# Mutating a nanobody against a DUF6314 family protein

The target, a DUF6314 family protein from Bacteroidota: MNRDSKEIFESLKGEWAFERKIYNVTTKTTVLASGNASFTLISEAPNCLDYVEIGLITLQENLRNINFSKKYIYKLFEDQIEIVLNDGVTKGELFQVLLPSEEENLFHGTEHICRLDTHNGRYYFKDNSSFKTEFSVIGPNTNMKITSVYTRHKMNLN

The starting nanobody, numbered sequentially along the chain: QVQLVESVGGLVQPGDSLRLSCAASGPNFNDYVFAWFRQVPGKEREFVSHIIPLDMTYYADSVEGRFTISRDSAKRTVYLQMNTLAPEDTAAYYCAAVPFLLLRGTGPEDYDSWGQGTLVTVSS

All structures and effects on binding described here were computed, not measured.

## 1. Position 58

Aspartate in place of Tyr58, in CDR2, was predicted to be neutral. It lay against the target's Asn67 as the tyrosine had, suggesting that this contact did not require a ring. The binder's Leu103 lost a backbone hydrogen bond to the target's Arg64. The starting design remained the template.

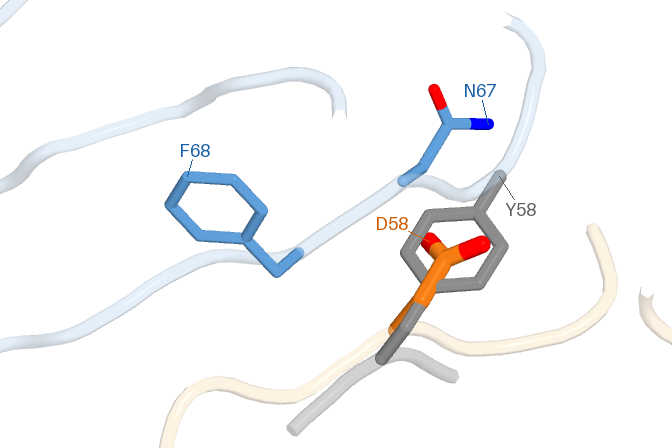
Aspartate in place of Tyr58 near Asn67 and Phe68, with the old side chain gray, the new one orange and target residues blue. In every panel, a dashed line is a polar contact in that particular model; the discussion ignores those that don't recur across predictions.

## 2. Position 58

Leucine in place of Tyr58 was predicted to be deleterious, and the variant could not be placed reliably on the target. Tyrosine and aspartate both carry polar groups, so a purely hydrocarbon side chain may have been a poorer neighbor for the amide of the target's Asn67.

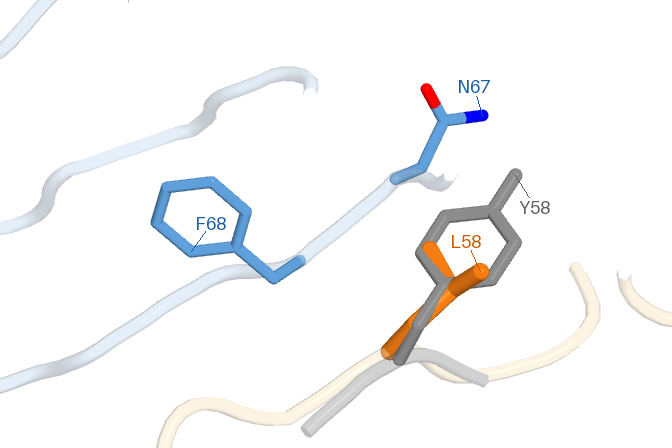
Leucine in place of Tyr58, with the target's Asn67 and Phe68.

## 3. Positions 57 and 58

Histidines in place of both Thr57 and Tyr58 had a deleterious predicted effect, leaving the binding mode uncertain. The binder's Thr57 had hydrogen-bonded to Ser69 on a target strand, including backbone to backbone. Threonine favors extended conformations, so replacing it may have disturbed that pairing, although either histidine could have been responsible.

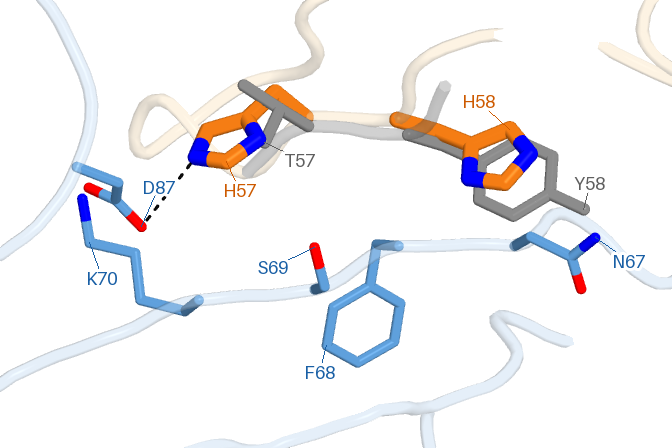
Histidines in place of Thr57 and Tyr58, near the target's Asn67, Phe68 and Ser69.

## 4. Positions 101 and 104

In CDR3, tyrosine in place of Leu101 with tryptophan in place of Arg104 was predicted to be deleterious. No convincing complex emerged. The leucine had rested on the target's Thr29, and the arginine against the target's Arg64. Removing that pairing of like charges might have helped, but perhaps one or both rings were too bulky.

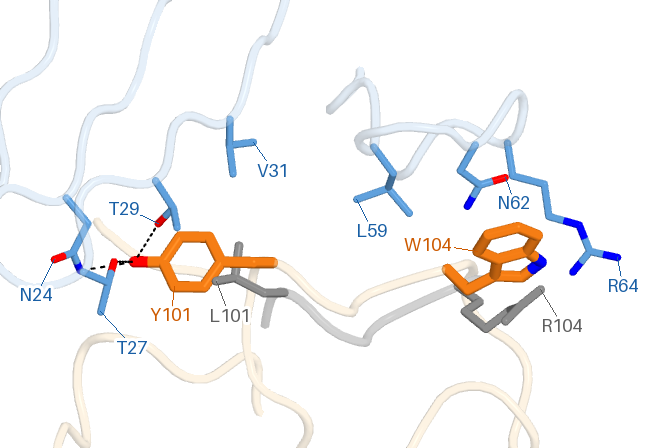
Tyrosine in place of Leu101 and tryptophan in place of Arg104, near the target's Thr29, Leu59 and Arg64.

## 5. Position 56

Phenylalanine in place of Met56, in CDR2, was predicted to be beneficial. Methionine had contacted the target's Phe68, and the ring kept that contact while also reaching the target's Lys70. A rigid aromatic face probably suited both the neighboring ring and the lysine's aliphatic stem. Although the binder's Ile52 lost contact with the target's Ile57, this variant became the template.

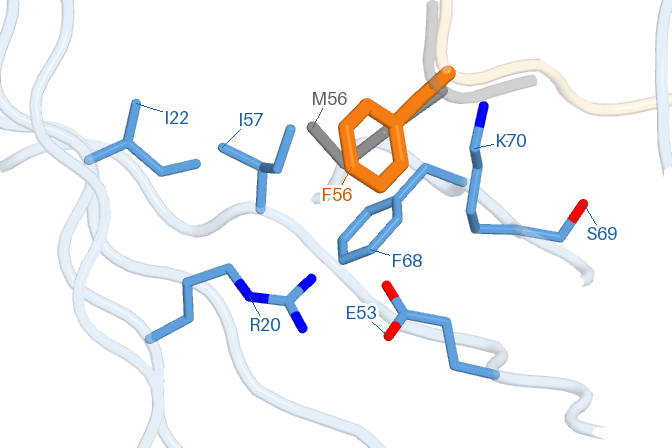
Phenylalanine in place of Met56, with target residues including Ile57, Phe68 and Lys70.

## 6. Positions 55 and 101

Valine in place of Asp55, together with asparagine in place of Leu101, was strongly deleterious in the prediction. Asp55 had only grazed the target's Lys70, to which Val55 made a backbone hydrogen bond. Asn101, however, scarcely reached the target's Thr29 and lacked the backbone bond that Leu101 made to the target's Arg64 in this template.

New contacts from the binder's Pro53 and Phe100, to the target's Met144 and Ile22 respectively, did not compensate. The cost may have come from losing leucine's packing, aspartate's charge or both.

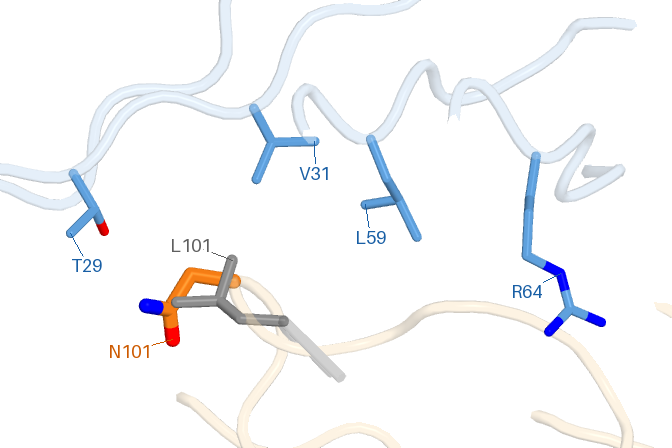
Asparagine in place of Leu101, near the target's Thr29, Val31, Leu59 and Arg64.

## 7. Positions 31 and 58

A strongly deleterious effect was predicted for threonine in place of Asp31, in CDR1, with methionine in place of Tyr58. The complex was poorly defined. Asp31 had merely brushed the target's Asn24, whereas Tyr58 in this template lay against both Asn67 and Phe68 of the target. Another nonpolar residue at 58 was a plausible cause, though the CDR1 mutation could not be excluded.

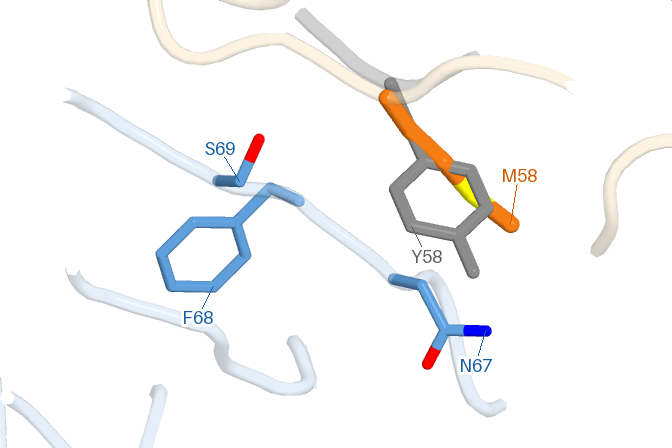
Methionine in place of Tyr58, beside the target's Asn67, Phe68 and Ser69.

## 8. Positions 30 and 56

Leucine in place of Asn30, in CDR1, plus valine in place of Phe56 was predicted to be highly deleterious, with no dependable binding mode. Asn30 had made only glancing contact with the target's Asn141 and Thr142. Valine was probably too short to span the target's Phe68 and Lys70 as the ring had, but its effect was not isolated.

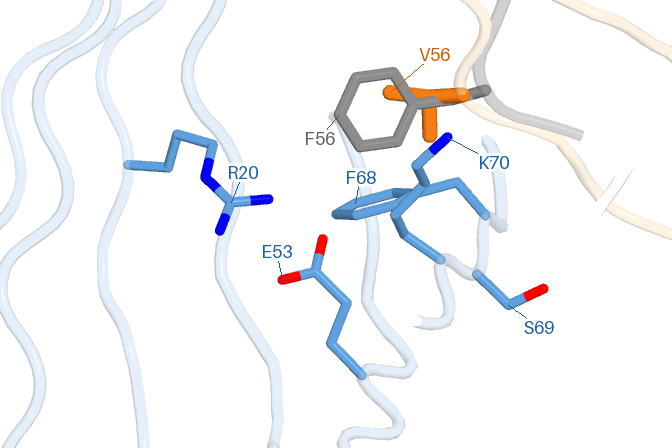
Valine in place of Phe56, near the target's Phe68, Ser69 and Lys70.

## 9. Positions 100 and 102

Leucine in place of Phe100 and lysine in place of Leu102, both in CDR3, were together predicted to be beneficial. Phe100 had packed against the target's Val31 and Ile57, while Leu100 only skimmed these and Leu59. Position 102 went from a marginal contact with the target's Arg64 to no persistent contact.

These thinner contacts did not explain the gain. The binder's Ile52 did regain the target's Ile57, so a smaller residue at 100 may have let CDR2 settle closer. Both mutations entered the template.

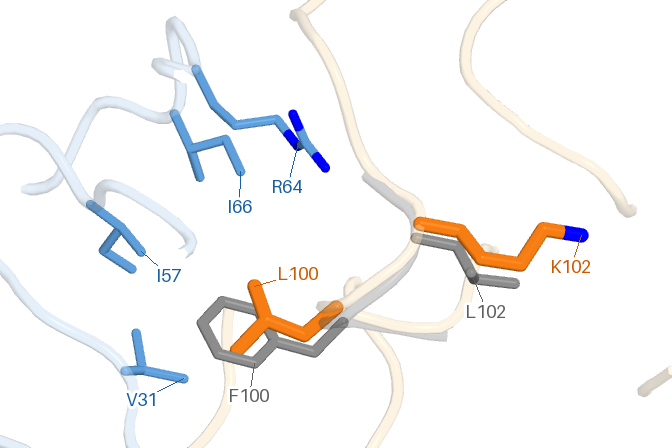
Leucine in place of Phe100 and lysine in place of Leu102, with the target's Val31, Ile57, Arg64 and Ile66.

## 10. Position 104

The prediction for lysine in place of Arg104 was neutral. Arginine had lain against Arg64 in a target loop, and lysine made only slight contact with it. The positive charge remained, and loosening this contact apparently mattered little. The template kept its arginine.

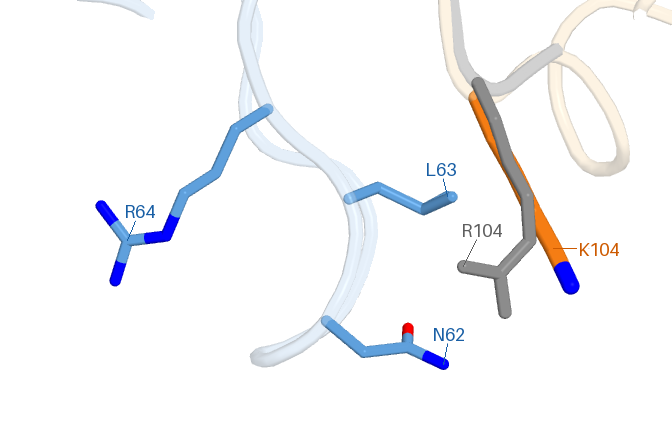
Lysine in place of Arg104, near the target's Asn62, Leu63 and Arg64.

## 11. Positions 98 and 104

Alanine in place of Val98, in CDR3, combined with lysine in place of Arg104, was predicted to be strongly beneficial. Neither valine nor alanine made a lasting target contact. Lys104 lay against the target's Asn62 instead of Arg64, and the binder's Leu101 regained its packing on the target's Thr29. The salt bridge to the target's Arg115 passed from the binder's Asp55 to its framework residue Asp72.

Since the lysine alone had been neutral, the gain appeared to need the alanine, by itself or in combination. Its smaller side chain may have allowed CDR3 to sit differently. This variant became the template.

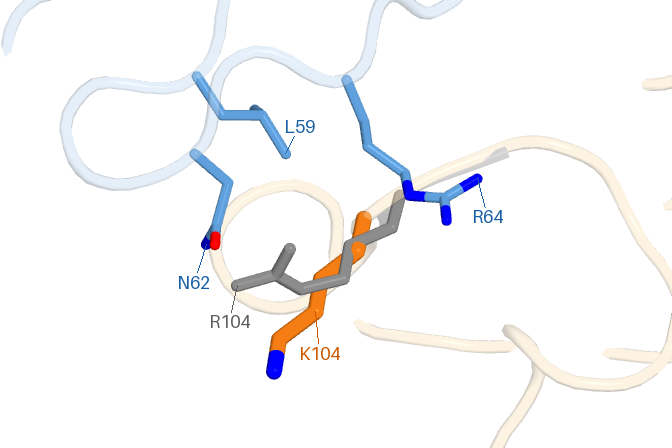
Lysine in place of Arg104, with the target's Leu59, Asn62 and Arg64.

## 12. Positions 55 and 101

Tyrosine in place of Asp55 with glycine in place of Leu101 was predicted to be severely deleterious. Tyr55 reached the target's Cys114, where aspartate had only brushed the target's Lys70. Gly101 gave up the packing on the target's Thr29 and just grazed its Leu59. Glycine may also have loosened CDR3, but as in variant 6, the two positions could not be separated.

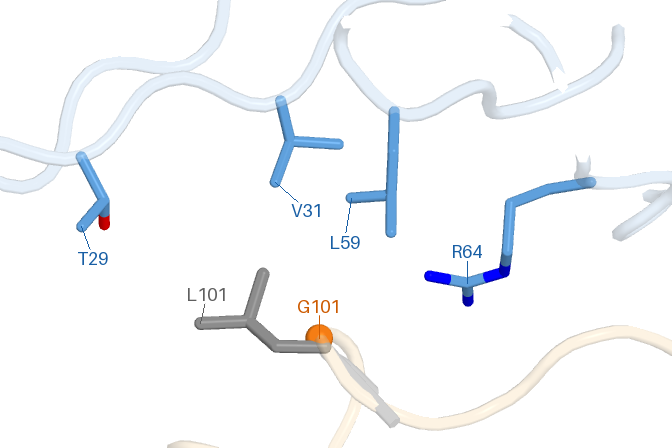
Glycine in place of Leu101, near the target's Thr29, Val31, Leu59 and Arg64.

## 13. Position 101

On its own, phenylalanine in place of Leu101 was predicted to be deleterious. The ring lost the target's Thr29 and made only marginal contact with its Leu59. Hydrophobicity alone therefore seemed insufficient. Leucine's size and branched shape probably fitted this spot, consistent with the earlier variants carrying tyrosine, asparagine or glycine.

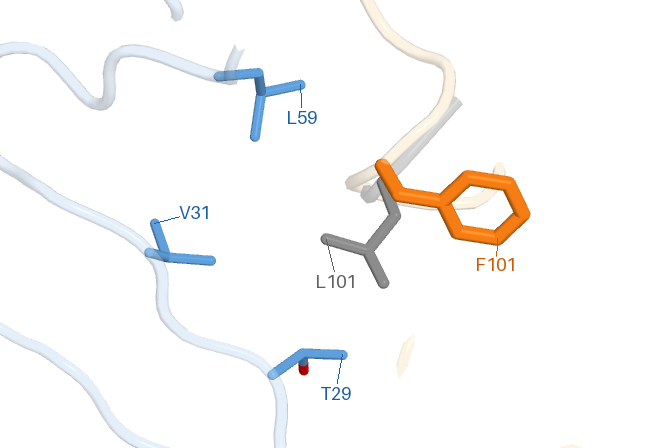
Phenylalanine in place of Leu101, with the target's Thr29, Val31 and Leu59.

## 14. Positions 50 and 105

Tyrosine in place of His50, in CDR2, and tryptophan in place of Gly105, in CDR3, made a strongly deleterious pair in the prediction. The variant found no reliable position on the target. His50 had hydrogen-bonded to the backbone of the target's Asn67, a geometry the longer tyrosine might not reproduce. Gly105 had no stable target contact, but tryptophan there could have distorted the loop.

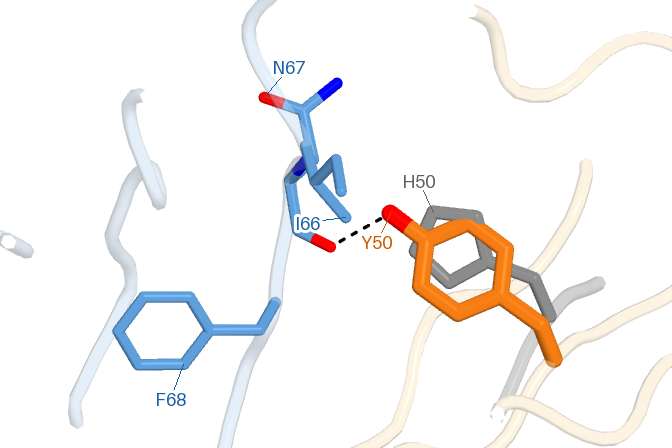
Tyrosine in place of His50, near the target's Ile66, Asn67 and Phe68.

## 15. Positions 50 and 106

Phenylalanine in place of His50, with tyrosine in place of Thr106 in CDR3, was predicted to be very deleterious, and the binding mode was unresolved. Phenylalanine's side chain could not supply the hydrogen bond to the backbone of the target's Asn67. Tyrosine may also have crowded the target's Ile66, against which the compact threonine had rested.

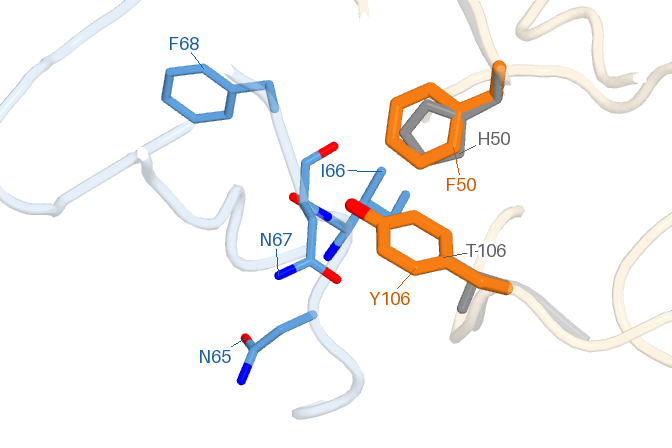
Phenylalanine in place of His50 and tyrosine in place of Thr106, laid onto the template's pose near the target's Asn65, Ile66, Asn67 and Phe68.

## 16. Position 104

Asparagine in place of Lys104 was predicted to be neutral. Packing on the target's Asn62 gave way to a hydrogen bond between the backbones of Asn104 and the target's Arg64, and the binder's Leu100 gained contact with the target's Ile57. A positive charge thus seemed dispensable here. The template retained lysine.

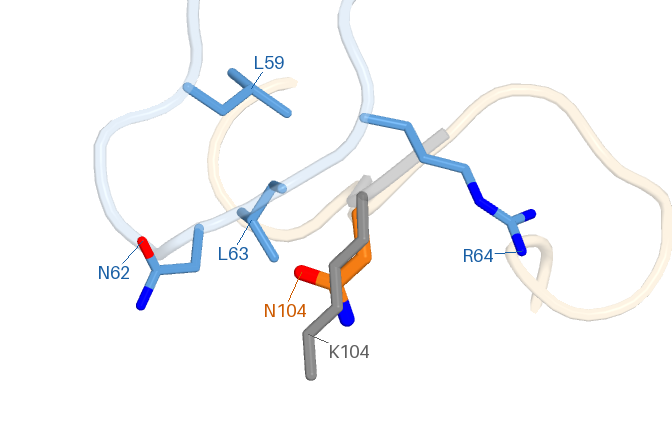
Asparagine in place of Lys104, with the target's Leu59, Asn62, Leu63 and Arg64.

## 17. Positions 50 and 58

Asparagine in place of His50 alongside leucine in place of Tyr58 had a strongly deleterious predicted effect, yielding no trustworthy complex. Both original residues had engaged the target's Asn67, and Tyr58 its Phe68 as well. Asparagine can donate a hydrogen bond but may have been too short. Leucine had already been unfavorable alone, so the asparagine's share was uncertain.

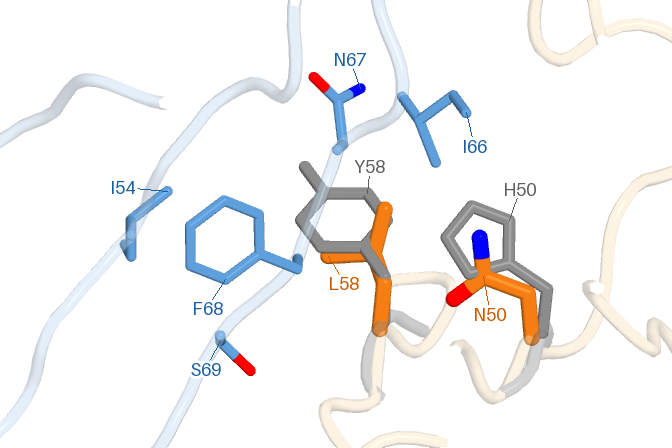
Asparagine in place of His50 and leucine in place of Tyr58, near the target's Ile66, Asn67, Phe68 and Ser69.

## The final design and what the target wants

Variant 11 was the best overall, with a confidently modelled interface and much better predicted binding than the start. It carried Phe56, Ala98, Leu100, Lys102 and Lys104.

Its sequence: QVQLVESVGGLVQPGDSLRLSCAASGPNFNDYVFAWFRQVPGKEREFVSHIIPLDFTYYADSVEGRFTISRDSAKRTVYLQMNTLAPEDTAAYYCAAAPLLKLKGTGPEDYDSWGQGTLVTVSS

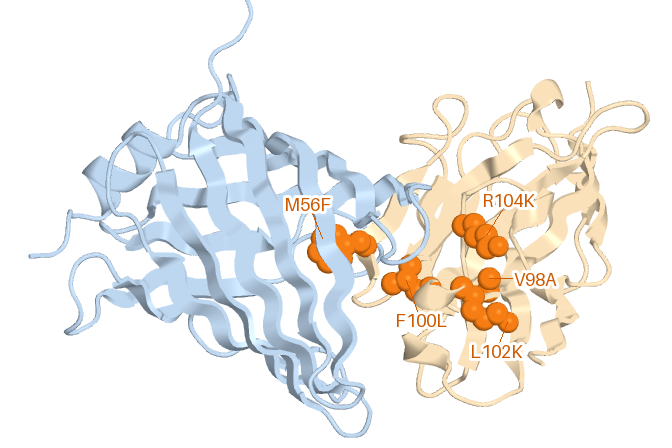
The final complex, with the target pale blue, the binder pale orange and side chains that differ from the start as orange spheres.

The predictions favored a binder whose CDR2 engaged the target strand from Asn67 to Lys70. That meant hydrogen bonds from His50 and Thr57, an aromatic ring at 56 against the target's Phe68 and Lys70, and tyrosine at 58, where aspartate was tolerated in the starting design.

Several other contacts were never tested by mutation. The binder's aliphatic Ile52 covered the target's Ile57 and Phe68, and its Leu54 covered Val137, Met144 and Ile146. In the framework, acidic Glu64 and Asp72 formed salt bridges with the target's Lys71 and Arg115, while the small Thr68 and Ser70 rested on the target's Gly88 and Val89.

In CDR3, the predictions favored leucine at 101 against the target's Thr29, with Leu103 and Thr106 retained on the target's Ile66. Smaller residues at 98 and 100 were favored in combination with lysines at 104 and 102, respectively, and position 104 also accepted asparagine. The predictions argued against nonpolar aliphatic residues at 58 and new aromatic bulk in CDR3 and, on the evidence of paired mutations only, against replacing His50 or Asp55 or shortening the side chain at 56.